The LTD domain of human Lamin-B2, a protein of the nuclear lamina, poses a mixed chemical problem. The site is built largely from strands, with acidic, aromatic and small polar side chains close together, so a binder must cover greasy surface without leaving buried polar groups unpaired. Here the binder is a nanobody. All structures and outcomes below are computed predictions, with no binding experiment behind them.

Target sequence: FHLAQQASASGSVSIEEIDLEGKFVQLKNNSDKDQSLGNWRIKRQVLEGEEIAYKFTPKYILRAGQMVTVWAAGAGVAHSPPSTLVWKGQSSWGTGESFRTVLVNADGEEVAMRTVKK

Starting nanobody: QVQLVESGGGLVQAGGSLRLSCAASRYTLSVANTAWFRRAPGKEREFVAAITAYRGKTYYADSVKGRFTISRDHAKNTVSLQMNSLRPEDTAVYYCAIRQRVRFSDSAEDYDYWGQGTRVTVSA

The two are predicted to dock like this:
Amino acid sequence: FHLAQQASASGSVSIEEIDLEGKFVQLKNNSDKDQSLGNWRIKRQVLEGEEIAYKFTPKYILRAGQMVTVWAAGAGVAHSPPSTLVWKGQSSWGTGESFRTVLVNADGEEVAMRTVKK
Amino acid sequence: QVQLVESGGGLVQAGGSLRLSCAASRYTLSVANTAWFRRAPGKEREFVAAITAYRGKTYYADSVKGRFTISRDHAKNTVSLQMNSLRPEDTAVYYCAIRQRVRFSDSAEDYDYWGQGTRVTVSA
């Protein structure tokens, strides 16, 4: 079993942790300033599968230095904003041999990514 | 911002017990991994015990297993460390810390927020 990950971020928010069983995606605000994620999206594509996208609510703010974990509904975790969000109606983030996760700002620009190859 | 305040330290004779408490403000402990670390004079911080986010799984250093119990009180937003059968080598400053990542870690470097510590002295 070999795991390779690549990650990048052009701004203050990174994709910090990804669950390999498709239960969650976690973001971190690496700066000392609060960051609005209103209408930002986390997009996920498992190799050759359809892309799925989670959209943050219009007023969501990720506080300086803090993390947010977006759980798939199938993980059985209770929704507890601001740190713990549940994507209702989406049972899994998906899993497979290779998958790509991207953070997209409100203007549609890709600002962070993380890829996994098992 | 996020504050952690430890309490319950003090002087106790060997074989005695103490209960440490960690109270958090502006952070909900049940959604984070919370751990106790300790530092004896001249030594590095060492892991003591942790309770994980959500499910509350517990982990203990071998040196305290069977003597110390970590627990969480959601209503009070506190994490406690019950320390029984204390020994002189348990003498240290005890720190409460939060790890925001979901995966457990027993490494101090992986913790994001720290309290100021509470001193425990165990006399022979």
């Amino acid at each position: 079993f070999h795991l390779a990950q690549q990650a990048s971020a052009s701004g203050s928010v990174s994709i910090e942790e990804i669950d390999l069983e498709g239960k969650f995606v976690q973001l971190k605000n690496n700066s000392d300033k609060d960051q609005s994620l209103g209408n930002w999206r986390i997009k996920r594509q498992v190799l050759e599968g359809e892309e799925i996208a989670y959209k943050f609510t219009p007023k969501y703010i990720l506080r300086a230095g803090q993390m947010v974990t977006v759980w798939a509904a199938g993980a059985g975790v209770a929704h507890s904003p601001p740190s713990t969000l549940v994507w209702k109606g989406q049972s899994s983030w998906g899993t497979g041999e290779s998958f790509r996760t991207v953070l997209v700002n409100a203007d549609g620009e890709e600002v962070a990514m993380r890829t996994v190859k098992k | 911002q996020v504050q952690l305040v430890e309490s319950g330290g003090g002087l106790v004779q060997a074989g005695g017990s103490l209960r440490l408490s960690c109270a958090a403000s502006r952070y909900t402990l049940s959604v984070a991994n919370t751990a106790w670390f300790r530092r004896a004079p001249g030594k590095e911080r060492e892991f003591v015990a942790a309770i994980t986010a959500y499910r509350g799984k517990t982990y203990y250093a071998d040196s305290v297993k069977g003597r110390f119990t970590i627990s969480r009180d959601h209503a009070k937003n506190t994490v406690s460390l019950q320390m029984n059968s204390l020994r002189p080598e348990d003498t240290a400053v005890y720190y409460c810390a939060i790890r925001q990542r979901v995966r457990f870690s027993d490494s101090a470097e992986d913790y994001d927020y720290w309290g100021q510590g509470t001193r425990v002295t165990v006399s022979a």

Numbering is sequential along each chain, not by an antibody scheme. Each variant is made from the current lead, the best design so far, and compared with it.

## Variant 1: T28I

The binder's Thr28, in CDR1, has no steady contact with the target. Can I order T28I without expecting to lose binding?

Yes, predicted binding holds about steady. Ile28 only grazes target Ser80, probably too lightly for the extra hydrocarbon to matter. The swap is not kept.

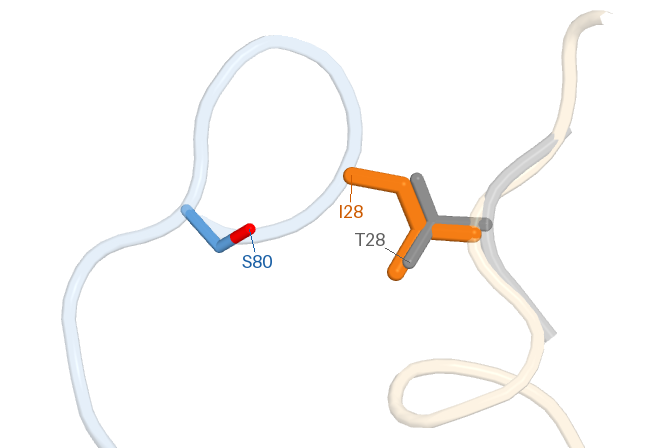
T28I beside target Ser80, with the old side chain gray, the new one orange and the target blue. The close-ups each come from a single predicted structure, whose polar contacts are dashed; the text follows the consensus of the predictions, so the two can differ.

## Variant 2: T28I+R103H

In the binder, Thr28 lacks a steady partner, while Arg103 in CDR3 hydrogen-bonds through its backbone to target Glu17. Does T28I+R103H tighten or loosen the modelled complex?

It loosens the modelled complex, and the starting design remains the current lead. His103 hydrogen-bonds to target Glu17 and rests against it and Phe24, while Ile28 finds no partner. Binder Arg101 shifts its salt bridge from target Glu16 to Glu17, and binder Arg26 nears the like-charged target Arg63. Since T28I alone is neutral, R103H is the likelier cause in this background.

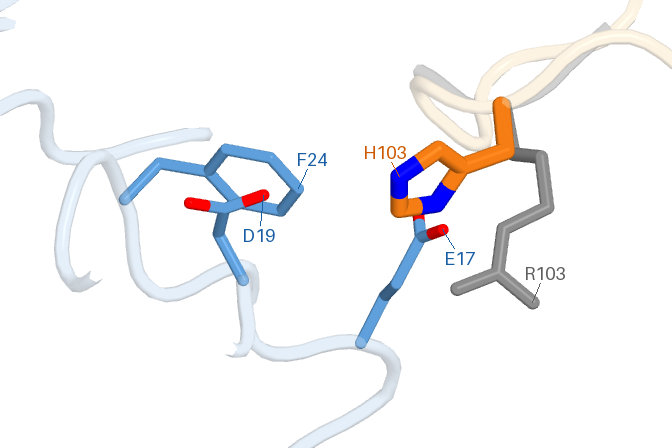
R103H with target Glu17, Asp19 and Phe24.

## Variant 3: V31T+D106T

The binder's Val31, in CDR1, brushes target Ser80, Ser83 and Thr84, and its Asp106, in CDR3, makes no lasting contact. What is V31T+D106T likely to do to binding?

It is predicted to enhance binding slightly, and both swaps carry forward. Thr31 hydrogen-bonds to target Ser83, while Thr106 stays off the interface. Binder Arg101 gains a salt bridge to target Glu17 but loses its hydrogen bond to the Glu16 backbone. A hydroxyl at position 31 plausibly suits this polar patch, though the swaps' effects cannot be separated.

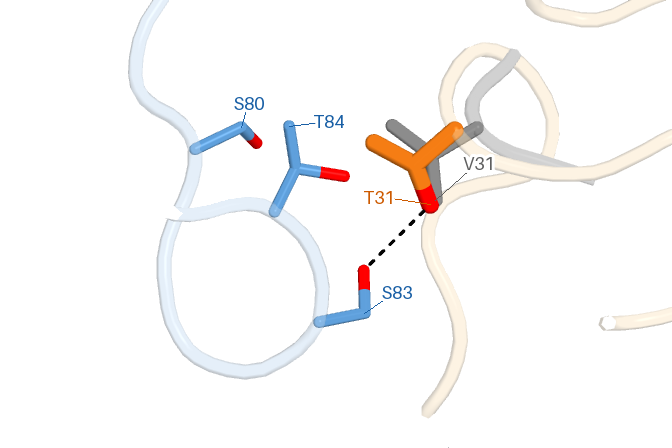
V31T with target Ser80, Ser83 and Thr84.

## Variant 4: T28I+S30G

Neither Thr28 nor Ser30 of the binder's CDR1 touches the target consistently. What consequence would you predict for target engagement with T28I+S30G?

Engagement is computed to be slightly stronger, making this the current lead. Ile28 skims target Ser80 and Pro81, and Gly30 has no steady partner. Binder Arg101 regains its bond to the backbone of target Glu16 and gives up the Glu17 salt bridge. Glycine may let the loop settle differently, but the contacts offer no clear explanation.

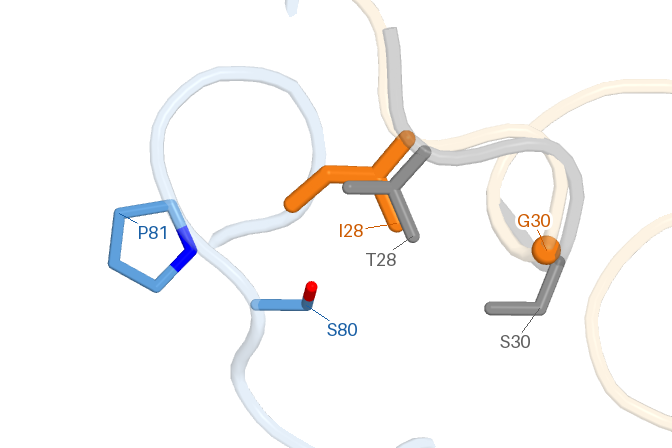
T28I+S30G with target Ser80 and Pro81.

## Variant 5: T31S+A53Q+R103H

Binder Thr31 hydrogen-bonds to target Ser83 and leans on Thr84. Binder Ala53, in CDR2, has no steady contact, and binder Arg103 holds target Glu17 by a backbone hydrogen bond, packing and a salt bridge. Can T31S+A53Q+R103H out-bind the current lead in the model?

Yes, by a large predicted margin, and all three swaps are kept. Ser31 now lies against target Ser83 and hydrogen-bonds to Thr84. Gln53 grazes target Thr69 and Trp71, and His103 keeps the contacts with target Glu17 apart from the salt bridge.

Elsewhere, binder Tyr27 meets target Gln66. Binder Tyr54 trades its hydrogen bond to target Trp71 and its contacts with Thr84 for packing against Lys23 and a bond to the Ala75 backbone. The loops may be seating better together, and no single swap can take the credit.

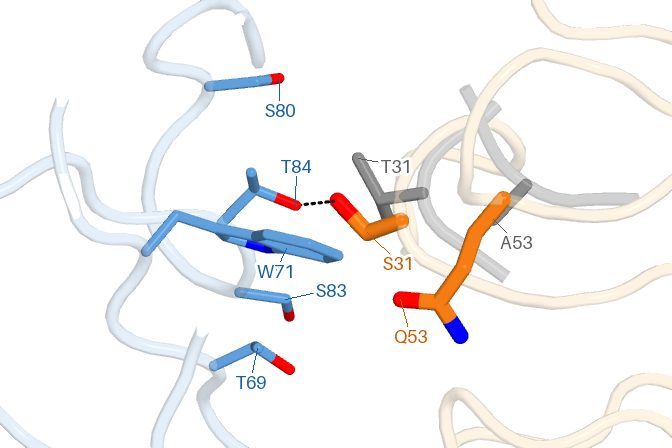
T31S+A53Q with target Thr69, Trp71, Ser80, Ser83 and Thr84.

## Variant 6: Q100I

The backbone of binder Gln100, in CDR3, hydrogen-bonds to target Gln26. Gln100 also bonds to the backbone of target Gly65 and Met67 and lies against Gln66 and Met67. How does Q100I affect predicted recognition of the target?

Recognition suffers greatly in the model, and the swap is dropped. No reliable bound arrangement emerges. Isoleucine's side chain cannot form hydrogen bonds, so it probably leaves the target's backbone groups unsatisfied.

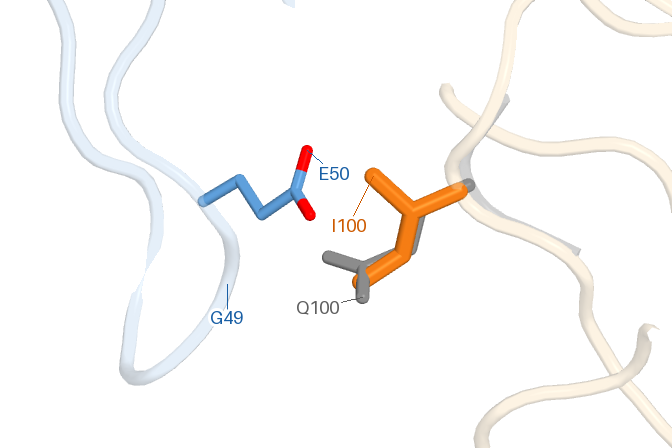
Q100I, with the old binder laid onto the new pose and target Gly49 and Glu50 drawn.

## Variant 7: Y54Q+H103Y

Binder Tyr54, in CDR2, rests on target Lys23, Trp71 and Val77 and bonds to the Ala75 backbone. Binder His103 meets target Glu17 through packing and a backbone hydrogen bond. Can I order Y54Q+H103Y without expecting to lose binding?

No, predicted binding drops sharply, and the current lead stands. The nanobody cannot be placed with confidence. Losing the aromatic ring against target Trp71 is a plausible cause, but the larger residue at binder position 103 could also contribute.

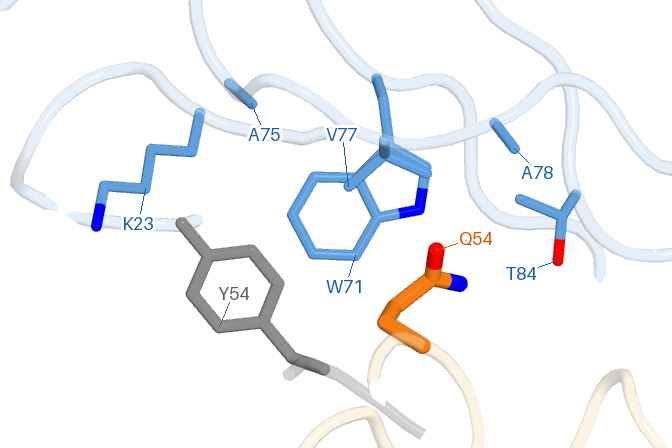
Y54Q with target Lys23, Trp71, Ala75, Val77, Ala78 and Thr84.

## Variant 8: S31Y

Binder Ser31 sits against target Ser83 and hydrogen-bonds to Thr84. Does S31Y tighten or loosen the modelled complex?

It loosens the modelled complex greatly and is discarded. No dependable pose is found. Tyrosine retains a hydroxyl but carries it at the end of a bulky ring, which probably cannot fit where serine does.

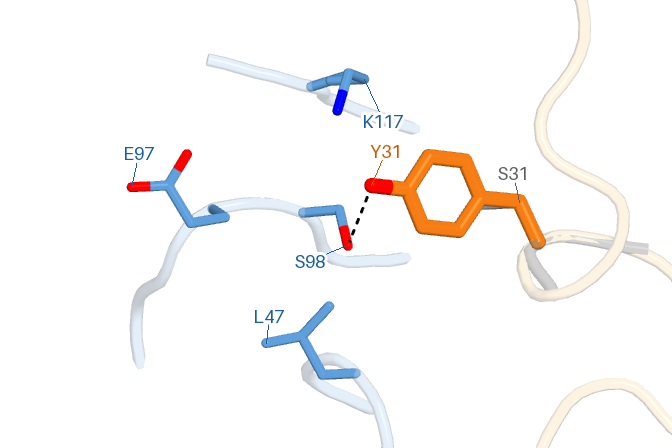
S31Y, with the old binder superimposed on the new pose and target Leu47, Glu97, Ser98 and Lys117 drawn.

## Variant 9: Y27N+I28L+Y54L

Binder Tyr27, in CDR1, lies against target Gln66, and binder Ile28 skims target Ser80, Pro81 and Pro82. Binder Tyr54 contacts target Lys23, Trp71, Val77 and the Ala75 backbone. What is Y27N+I28L+Y54L likely to do to binding?

It is predicted to diminish binding severely, so none of the swaps is kept. The pose becomes uncertain. Leucine is greasy but lacks the flat ring and hydroxyl of Tyr54, which may matter, although the CDR1 swaps could share the blame.

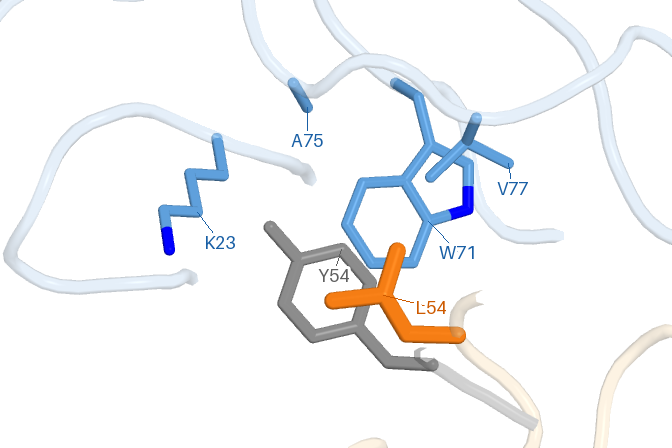
Y54L with target Lys23, Trp71, Ala75 and Val77.

## Variant 10: Q53I+H103R

Binder Gln53 lightly touches target Thr69 and Trp71, and binder His103 has packing and a backbone hydrogen bond with target Glu17. What would you predict for engagement with Q53I+H103R?

Computed engagement is weaker, and the current lead stays. Ile53 presses on target Trp71 and Arg103 adds a salt bridge to target Glu17. However, binder Arg101 loses its own bridge to that glutamate, binder Tyr54 loses its bond to target Ala75, and binder Arg26 approaches target Arg63. These costs may outweigh the local gains, and either swap could be responsible.

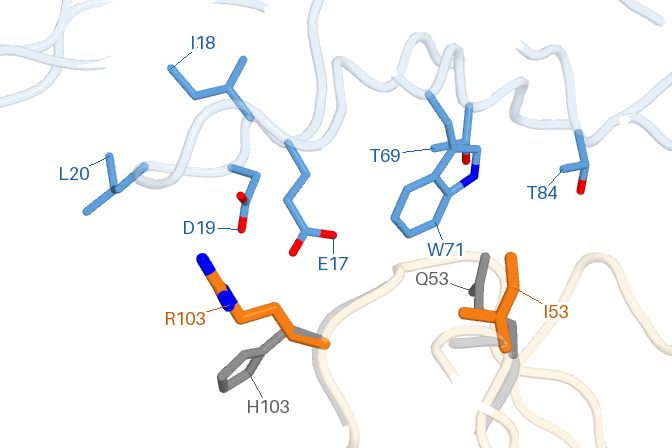
Q53I+H103R with target Glu17, Ile18, Asp19, Leu20, Thr69, Trp71 and Thr84.

## Variant 11: D112I

Binder Asp112, in CDR3, only just reaches target Met67. Can D112I out-bind the current lead in the model?

No, it is predicted to fall far short and is set aside. The model yields no trustworthy placement. So faint a contact does not explain the loss; perhaps the aspartate helps hold CDR3 in shape.

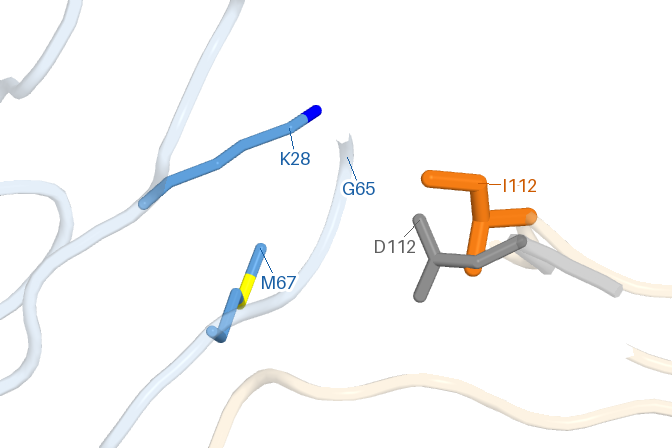
D112I with target Lys28, Gly65 and Met67.

## Variant 12: I28T+S31P

Binder Ile28 brushes target Ser80, Pro81 and Pro82, while binder Ser31 touches target Ser83 and bonds to Thr84. How does I28T+S31P affect recognition?

Predicted recognition suffers badly, and neither swap is kept. Thr28 grazes target Ser80 through Ser83, and Pro31 rests on target Ser80 and Thr84 without a hydrogen bond. Binder Tyr54 loses its bond to target Ala75, binder Arg101 loses its packing and salt bridge with target Glu16, and binder Arg26 nears target Arg63. Proline may distort CDR1, though this pair does not isolate it.

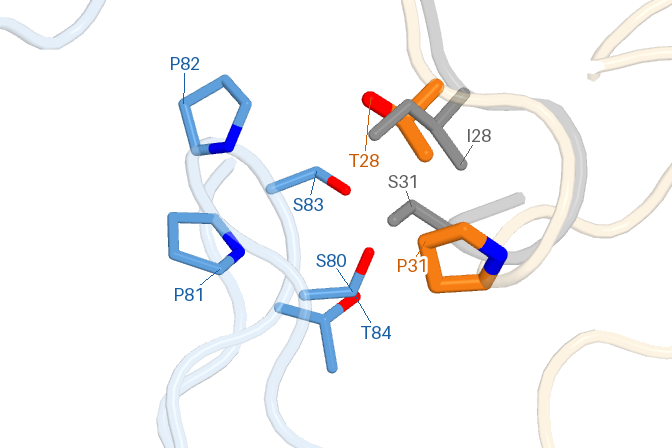
I28T+S31P with target Ser80, Pro81, Pro82, Ser83 and Thr84.

## Variant 13: T106S

Binder Thr106, in CDR3, has no lasting contact with the target. Can I order T106S without expecting to lose binding?

Yes, predicted binding improves slightly, and this becomes the current lead. Ser106 has no steady target partner either, so the contacts do not explain the gain.

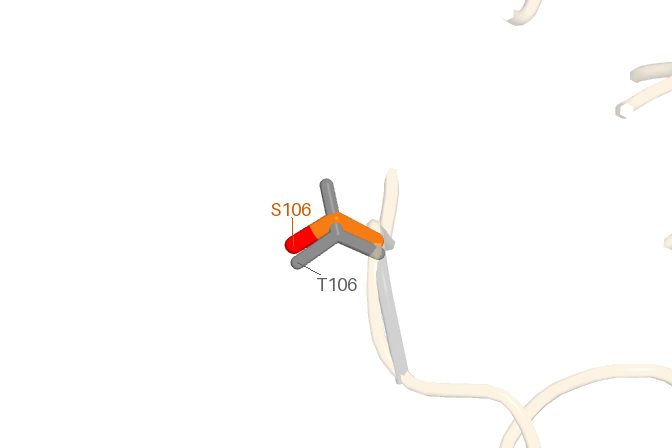
T106S, with no target residue close enough to be drawn.

## Variant 14: S31P

Binder Ser31 still lies against target Ser83 and hydrogen-bonds to Thr84. Does S31P alone tighten or loosen the modelled complex?

It loosens the modelled complex greatly and is not kept. No convincing pose remains. Proline removes both the hydroxyl and the backbone NH and restricts the loop's shape, which probably spoils the fit to this polar patch.

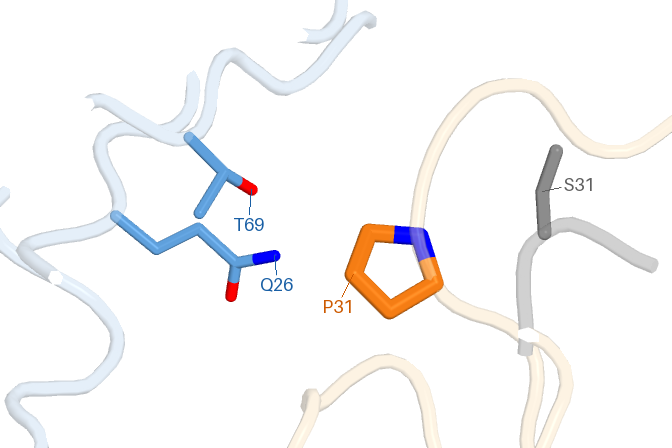
S31P, with the old binder laid onto the new pose and target Gln26 and Thr69 drawn.

## The resulting design

The best design overall is variant 13, which differs from the start by T28I+S30G+V31S+A53Q+R103H+D106S. It is predicted to bind far better than the starting nanobody, and its interface is modelled with confidence.

Final nanobody: QVQLVESGGGLVQAGGSLRLSCAASRYILGSANTAWFRRAPGKEREFVAAITQYRGKTYYADSVKGRFTISRDHAKNTVSLQMNSLRPEDTAVYYCAIRQRVHFSSSAEDYDYWGQGTRVTVSA

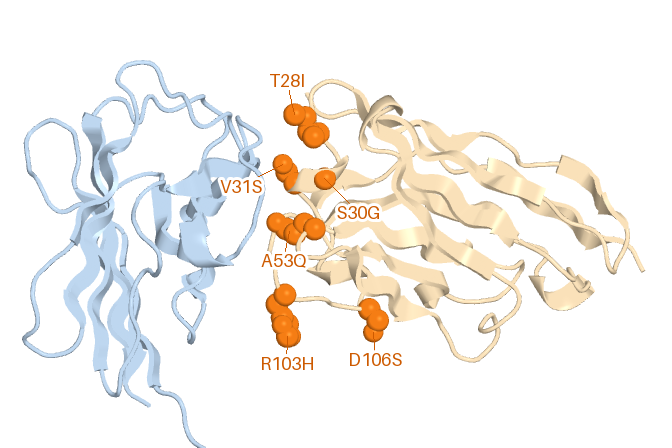
The whole final complex, with the target pale blue, the binder pale orange and side chains that differ from the start as orange spheres.

## What this target wants

The predictions favor a CDR3 that matches the target's strands in chemistry. Binder Gln100 offers an amide to the backbone of target Gly65 and Met67, and binder Tyr113 also bonds to that glycine. Binder Arg101 brings positive charge to target Glu16 and Glu17, and binder Val102 covers target Phe24 and Trp71. Of these positions, only 100 is tested by a swap.

In the other loops, they favor a small hydroxyl side chain at binder position 31, beside target Ser83 and Thr84. They also favor keeping binder Tyr54 on the patch around target Trp71 and binder Tyr27 against target Gln66. Support for those tyrosines, as for binder Gln53 and His103, comes from contacts and combined swaps.

The predictions argue against tyrosine or proline at binder position 31, and against isoleucine in place of binder Gln100 or Asp112, even though the aspartate hardly meets the target. They also suggest avoiding new contacts that come at the expense of binder Tyr54 and Arg101 or that bring binder Arg26 close to target Arg63.